Side-chain chemistry of a minibinder against an ASCH domain-containing protein

The site on this ASCH domain-containing protein mixes aromatic and aliphatic side chains with lysines and polar loop backbone. A binder must therefore cover nonpolar surface without stripping water from polar groups that it cannot pair. The starting design, a 90-residue minibinder, meets the site with two helices.

Target sequence: MAIHKLKIDSKYFDAVRKGFKTFEIRKNDRNFEVGDKLILQEYDREKQVCTGYELLAFVTYITNFAQKMDYVVMAIRVNRPKLNQ

Starting binder sequence: SDEEFLQEVKDLLELNWEQLADTFKEAIKNAGKKRKKVKKHLRKFFKRTVKEMRKNLKEYLKENADKKVAKRALKAYKKIVKKSAKKAFN

Predicted complex (target, then binder):
Amino acid sequence: MAIHKLKIDSKYFDAVRKGFKTFEIRKNDRNFEVGDKLILQEYDREKQVCTGYELLAFVTYITNFAQKMDYVVMAIRVNRPKLNQ
Amino acid sequence: SDEEFLQEVKDLLELNWEQLADTFKEAIKNAGKKRKKVKKHLRKFFKRTVKEMRKNLKEYLKENADKKVAKRALKAYKKIVKKSAKKAFN
């Protein structure tokens, strides 16, 4: 099991937090594997800074989809506190 | 208002489903001789995503909307998924 810190744009962060985004698309420069943990760090693209908010997610499934591209699509499951409004 | 809530839900769903559909369409376009194999694997991933996000959407709506609003949101989800599948695989 490995742990990866990944920056994610605020609008996608909000979708992940709410459960409306259950996947991540990344260049596989880190050899992502099923069971790995992702620390998704909210990134404000306009201010070019991390906001300080993070989500923990787990990689549940991975698929390669292009032989000439080094990208993976990962299914993720995020830990969402039910009291988070 | 109910309409603002529904529009926000639709916007978030469309943003993410369009990203997935665009990514899959491009991957299939670039697959060359492995197009059928790539398409098969991406359909499998797509089906998993549909099920997981539907489950998550239902949970979200249970906590944040009444039954009438929830039914409207789930109907919108179904339409968005159909549109995305056509874009990705056709």
């Amino acid at each position: 099991m490995a742990i990866h810190k990944l920056k994610i744009d605020s609008k996608y962060f909000d979708a992940v937090r709410k459960g409306f985004k259950t996947f991540e698309i990344r260049k596989n420069d880190r050899n992502f594997e099923v069971g790995d943990k992702l620390i998704l760090q909210e990134y404000d693209r306009e201010k070019q800074v991390c906001t300080g908010y993070e989500l923990l997610a787990f990689v549940t499934y991975i698929t390669n989809f292009a032989q000439k591209m080094d990208y993976v699509v990962m299914a993720i499951r995020v830990n969402r506190p039910k009291l988070n409004q | 208002s109910d309409e603002e809530f529904l529009q926000e839900v639709k916007d978030l769903l469309e943003l993410n489903w369009e990203q997935l559909a665009d990514t899959f369409k491009e991957a299939i376009k670039n697959a060359g001789k492995k197009r059928k194999k790539v398409k098969k694997h991406l359909r499998k991933f797509f089906k998993r995503t549909v099920k997981e996000m539907r489950k998550n959407l239902k949970e979200y709506l249970k906590e944040n909307a009444d039954k009438k609003v929830a039914k409207r949101a789930l109907k919108a989800y179904k339409k968005i998924v159909k549109k995305s599948a056509k874009k990705a695989f056709n």

All structures and binding effects described here are computed, and would need confirmation by experiment. Each variant is made from, and compared with, the current lead, which is initially the starting design. A substitution is carried forward only where stated.

1. A27I is predicted to be neutral for binding. Ala27, on binder helix 1, rests against target Phe65, whereas isoleucine only grazes target Phe65 and Val73. The larger, branched side chain apparently finds no close fit for its extra carbons, and alanine stays.

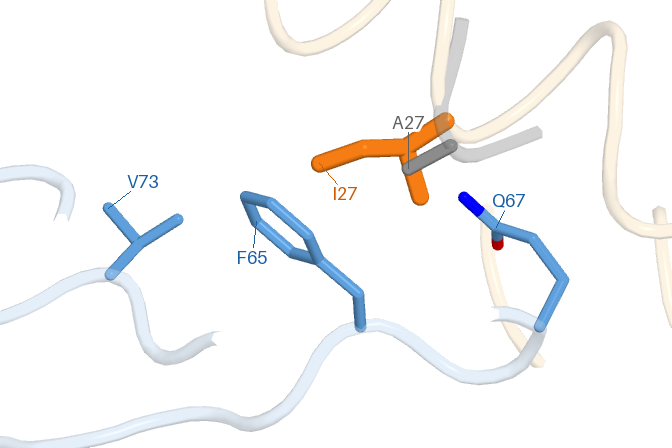
A27I is shown with target Phe65, Gln67 and Val73, with the old side chain in gray, the new one in orange and target residues in blue. Only one of the repeated predictions is pictured each time, with dashes for its possible hydrogen bonds; some don't hold up in repeat predictions, and the text doesn't count them.

2. F45M is classed as affinity-reducing in the predictions. Phe45, on binder helix 2, lies against a broad patch of the target's strands, formed by Phe23, Tyr61, Thr63, Val73, Met74 and Ala75. The methionine variant cannot be placed reliably on the target, so its contacts are unknown. A flexible chain plausibly covers this patch less well than a flat, rigid ring.

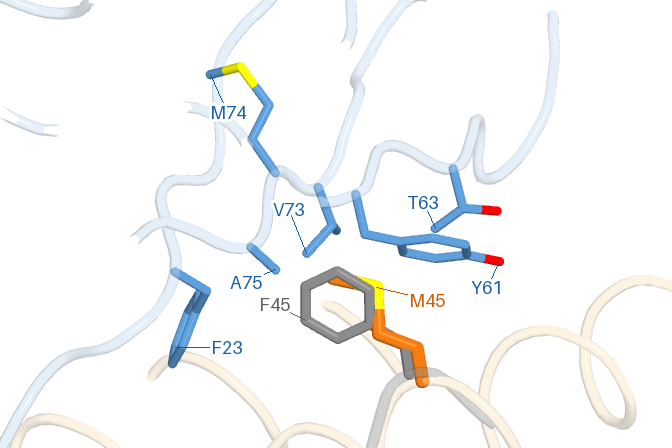
F45M is shown with target Phe23, Tyr61, Thr63, Val73, Met74 and Ala75.

3. For the A27M variant, the computed affinity holds steady. Methionine reaches target Val73 but gives up alanine's contact with target Phe65. One nonpolar contact seems to be traded for another of similar value, and the starting design remains the current lead.

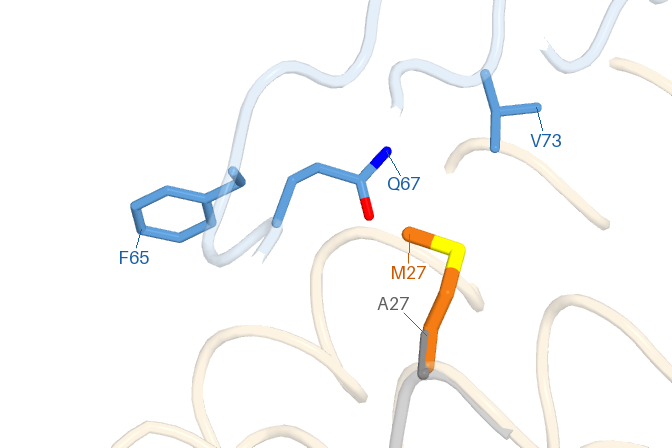
A27M appears beside target Phe65, Gln67 and Val73.

4. All told, the M53S variant is predicted to bind the target far more strongly. Met53, on binder helix 2, presses against Phe20 and Thr22 in a target loop. Serine replaces that packing with a hydrogen bond to the backbone of target Phe20. A small hydroxyl group probably suits the polar backbone better, although relief from methionine's bulk may also contribute. This variant becomes the current lead.

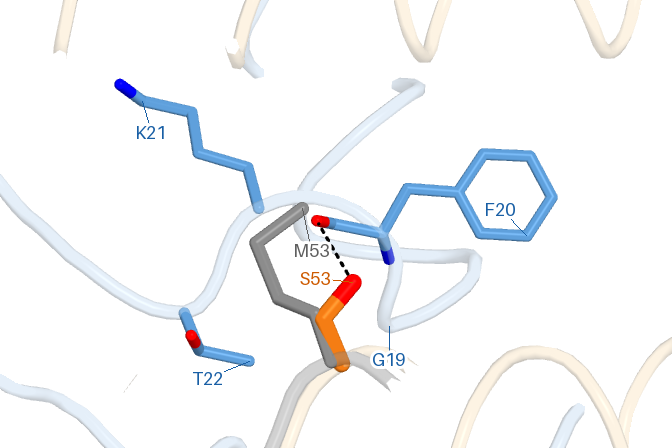
M53S is shown with target Gly19, Phe20, Lys21 and Thr22.

5. L12Y is predicted to be unfavorable for binding. Leu12, on binder helix 1, contacts target Phe20. Tyrosine keeps that contact, extends over target Asp14, Ala15 and Lys18, and hydrogen-bonds to both charged residues. Elsewhere, binder Gln19 gains contact with target Phe23 and binder Arg48 bonds to the backbone of target Thr60, but binder Ser53 loses its hydrogen bond to the target loop. That loss may outweigh the gains, and leucine is retained.

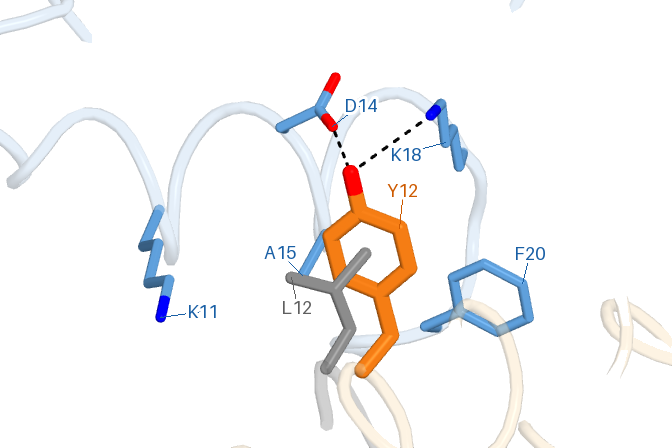
L12Y is drawn with target Lys11, Asp14, Ala15, Lys18 and Phe20.

6. N16V is modelled as strongly affinity-enhancing. Asn16, on binder helix 1, sits against target Lys21 and Phe23, and valine keeps both contacts while adding target Phe20. An amide enclosed here probably sheds water without gaining good hydrogen bonds, whereas valine suits the aromatic rings and the hydrocarbon stem of lysine. N16V joins M53S in the current lead.

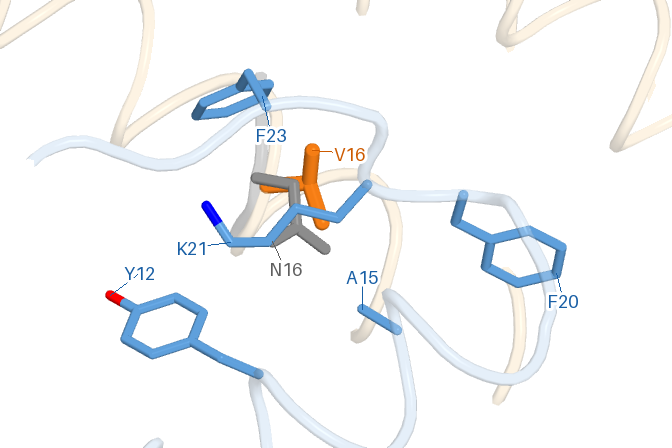
N16V appears among target Tyr12, Ala15, Phe20, Lys21 and Phe23.

7. For the K37V variant, the predicted affinity is essentially unchanged. Lys37, on binder helix 2, lies against target Phe65, which the shorter valine scarcely reaches. This contact seems to contribute little, and the substitution is not kept.

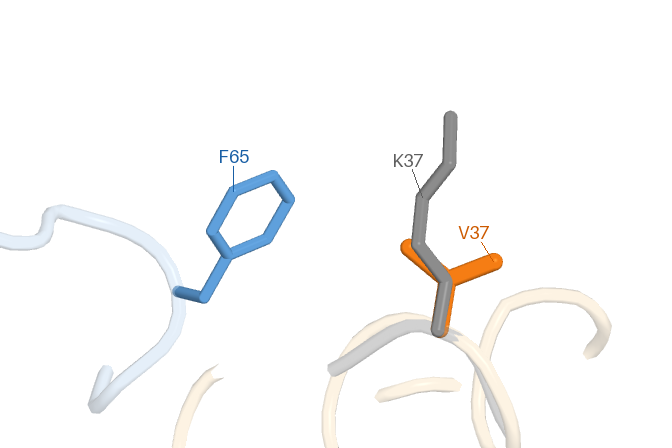
K37V is shown beside target Phe65.

8. Overall, the E52D variant is expected to bind the target no differently. Glu52, on binder helix 2, touches target Thr22 and forms a salt bridge with target Arg77. Aspartate, one methylene shorter, keeps only the threonine contact. The ion pair may offer little net benefit, as is common where water competes for both charges.

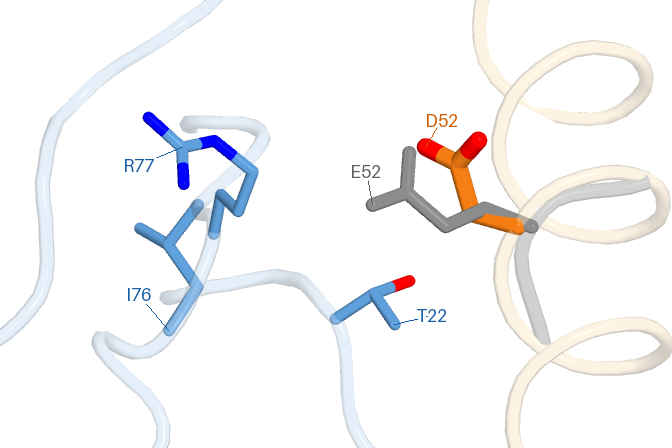
E52D is drawn with target Thr22, Ile76 and Arg77.

9. R48E is computed to be neutral for binding. Arg48, on binder helix 2, leans on target Tyr61, while glutamate makes no persistent contact with the target. Since both the lost packing and the reversed charge are tolerated, this position appears to be peripheral to binding.

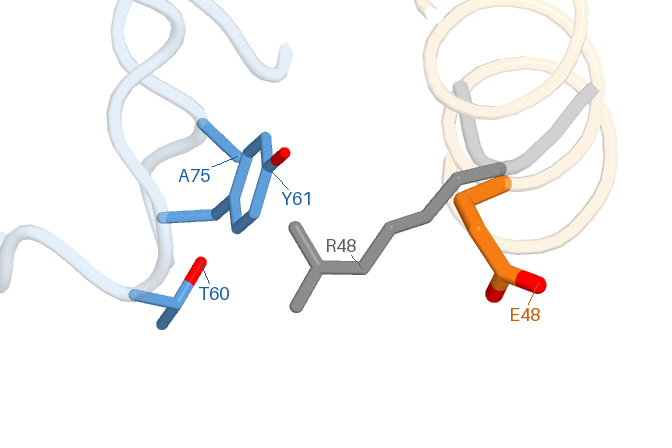
R48E appears with target Thr60, Tyr61 and Ala75.

10. V16K is predicted to be strongly affinity-reducing. Binder Val16 nestles among target Phe20, Lys21 and Phe23, and with lysine in its place no dependable bound arrangement emerges. The cause can only be inferred: a long, positively charged side chain would be costly to bury beside two aromatic rings and another lysine. Valine stays.

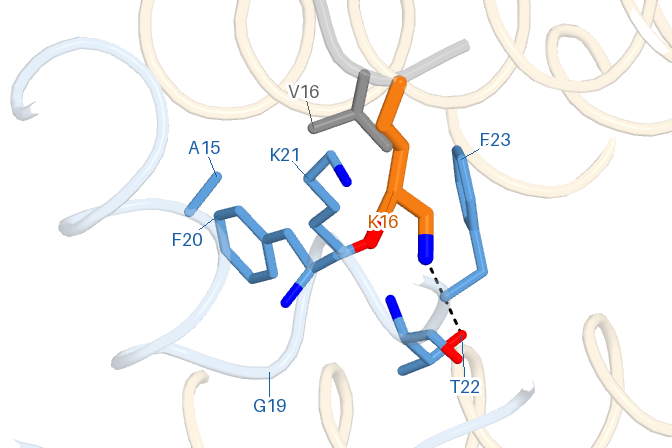
V16K is shown with target residues including Phe20, Lys21 and Phe23.

11. For the E59D variant, the modelled affinity stays level. Glu59, on binder helix 2, only brushes target Arg80, and aspartate has no lasting target partner. Binder Ala27 gains a contact with target Ala66, but these small adjustments have no evident net effect.

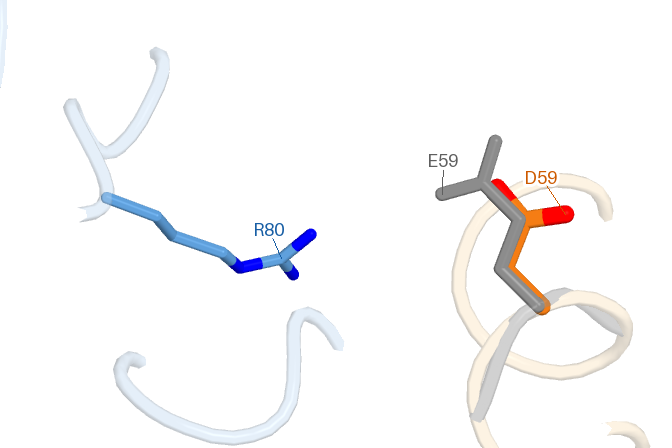
E59D is drawn beside target Arg80.

12. On balance, the L13I variant is predicted to bind about as well as the current lead. Both isomers contact target Phe20 from binder helix 1. Moving the branch point preserves size and hydrophobicity, which appears sufficient beside this ring.

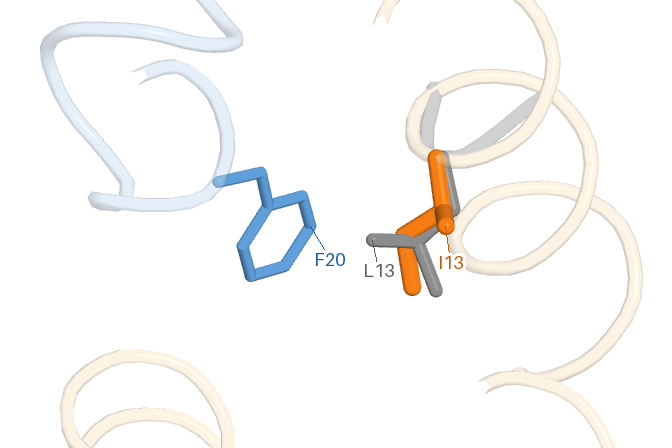
L13I appears next to target Phe20.

13. Q19E is expected to be neutral for binding. Gln19, on binder helix 1, contacts target Tyr12 and Ile25 and hydrogen-bonds to target Lys21. Glutamate keeps the packing, adds target Phe23 and pairs with the lysine through a salt bridge. The cost of partly desolvating a carboxylate may cancel the added attraction, and glutamine is retained.

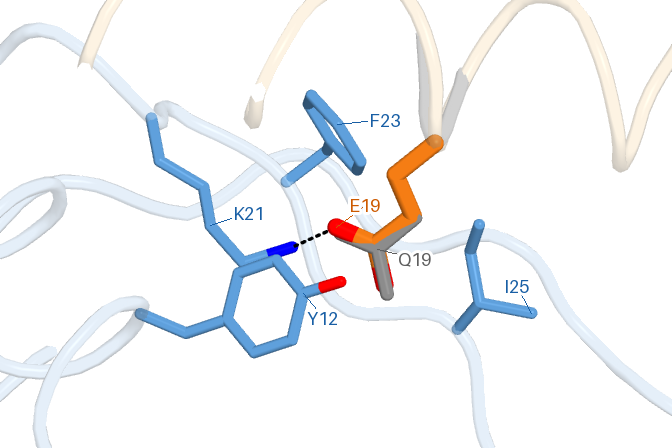
Q19E is shown with target Tyr12, Lys21, Phe23 and Ile25.

14. V16T is classed as affinity-neutral in the predictions. Threonine preserves valine's contacts with target Lys21 and Phe23 but loses target Phe20. Asparagine has the same partners as threonine yet fares far worse than valine, so the contacts alone do not explain this result. The compact, beta-branched shape shared by valine and threonine may matter more than reaching target Phe20.

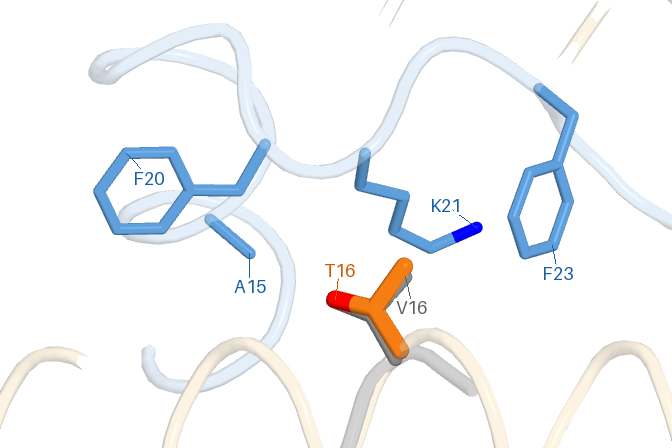
V16T is drawn with target Ala15, Phe20, Lys21 and Phe23.

15. For the T23V variant, the computed affinity holds steady. Thr23, on binder helix 1, rests on target Ile25, as does valine. Exchanging a hydroxyl for a methyl group adds hydrophobicity without adding reach, which suggests that threonine's polarity costs little here.

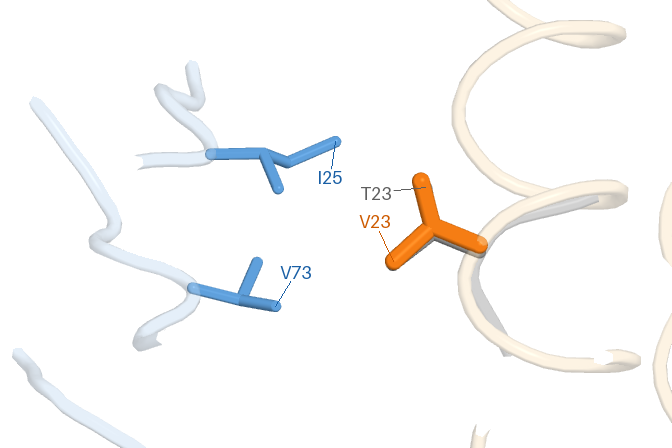
T23V appears beside target Ile25 and Val73.

16. All told, the L12Y variant, now made with Val16 in the binder, is predicted to bind no differently from the current lead. Leucine here contacts target Lys18 and Phe20. Tyrosine adds target Asp14 and Ala15, and again hydrogen-bonds to target Asp14 and Lys18. This time binder Ser53 shows no loss of its hydrogen bond, which may explain why the earlier penalty is absent. Leucine stays.

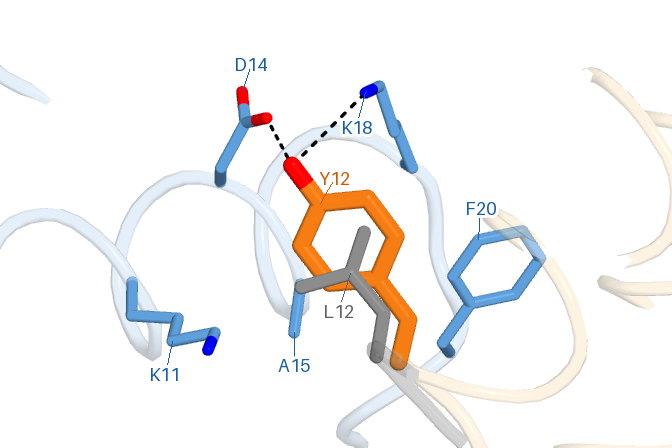
L12Y is shown among target Lys11, Asp14, Ala15, Lys18 and Phe20.

17. T23F is predicted to be favorable for binding. Where binder Thr23 reaches only target Ile25, phenylalanine also covers target Ala66, Met69, Tyr71 and Val73, spanning strand and loop residues. Because valine makes no appreciable difference at this position, the gain probably comes from the ring's size and reach across a largely nonpolar patch. The substitution is carried forward.

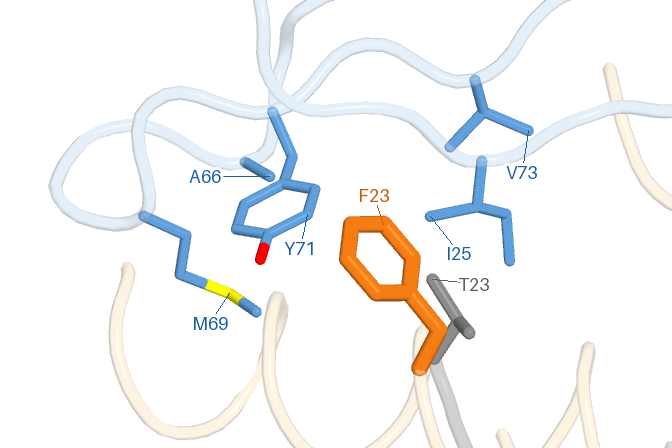
T23F is drawn with target Ile25, Ala66, Met69, Tyr71 and Val73.

The best design of the series is N16V+T23F+M53S. Its interface is modelled with confidence, and it is predicted to bind far more strongly than the starting design.

Final binder sequence: SDEEFLQEVKDLLELVWEQLADFFKEAIKNAGKKRKKVKKHLRKFFKRTVKESRKNLKEYLKENADKKVAKRALKAYKKIVKKSAKKAFN

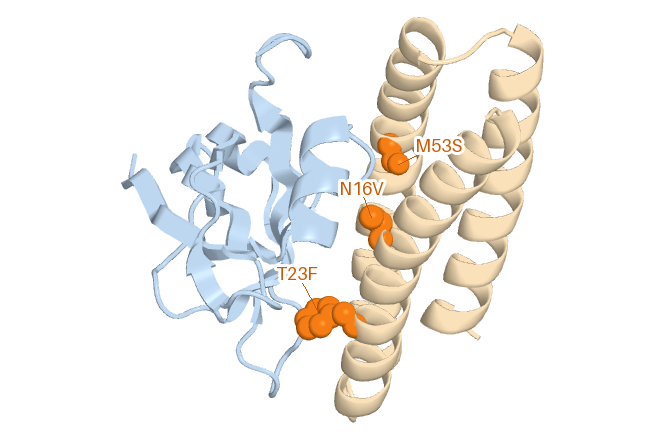
The whole final complex is shown with the target in pale blue, the binder in pale orange and the side chains that differ from the start as orange spheres.

The predictions favor compact side chains against the target segment from Gly19 to Phe23, where both large gains arise. Binder position 16 is best served by valine or threonine, and position 53 by a serine that can hydrogen-bond to the loop backbone, as binder Asn56 also does. Around them, binder Val9, Leu12, Leu13, Leu57 and Tyr60 give target Phe20 a hydrophobic surround. Over the target's strands, the preference shifts to aromatic rings, with phenylalanine at binder positions 23 and 45 covering adjoining patches that share target Val73.

The predictions argue against lysine or asparagine at binder position 16, and against methionine at positions 45 and 53. Tyrosine at position 12 is neutral at best despite its added hydrogen bonds, and the substitutions tried at positions 13, 19, 27, 37, 48, 52 and 59 change little, even when a salt bridge is made or broken. Predicted affinity for this target thus appears to depend chiefly on small, well-fitted residues at the loop and broad aromatic packing on the strands.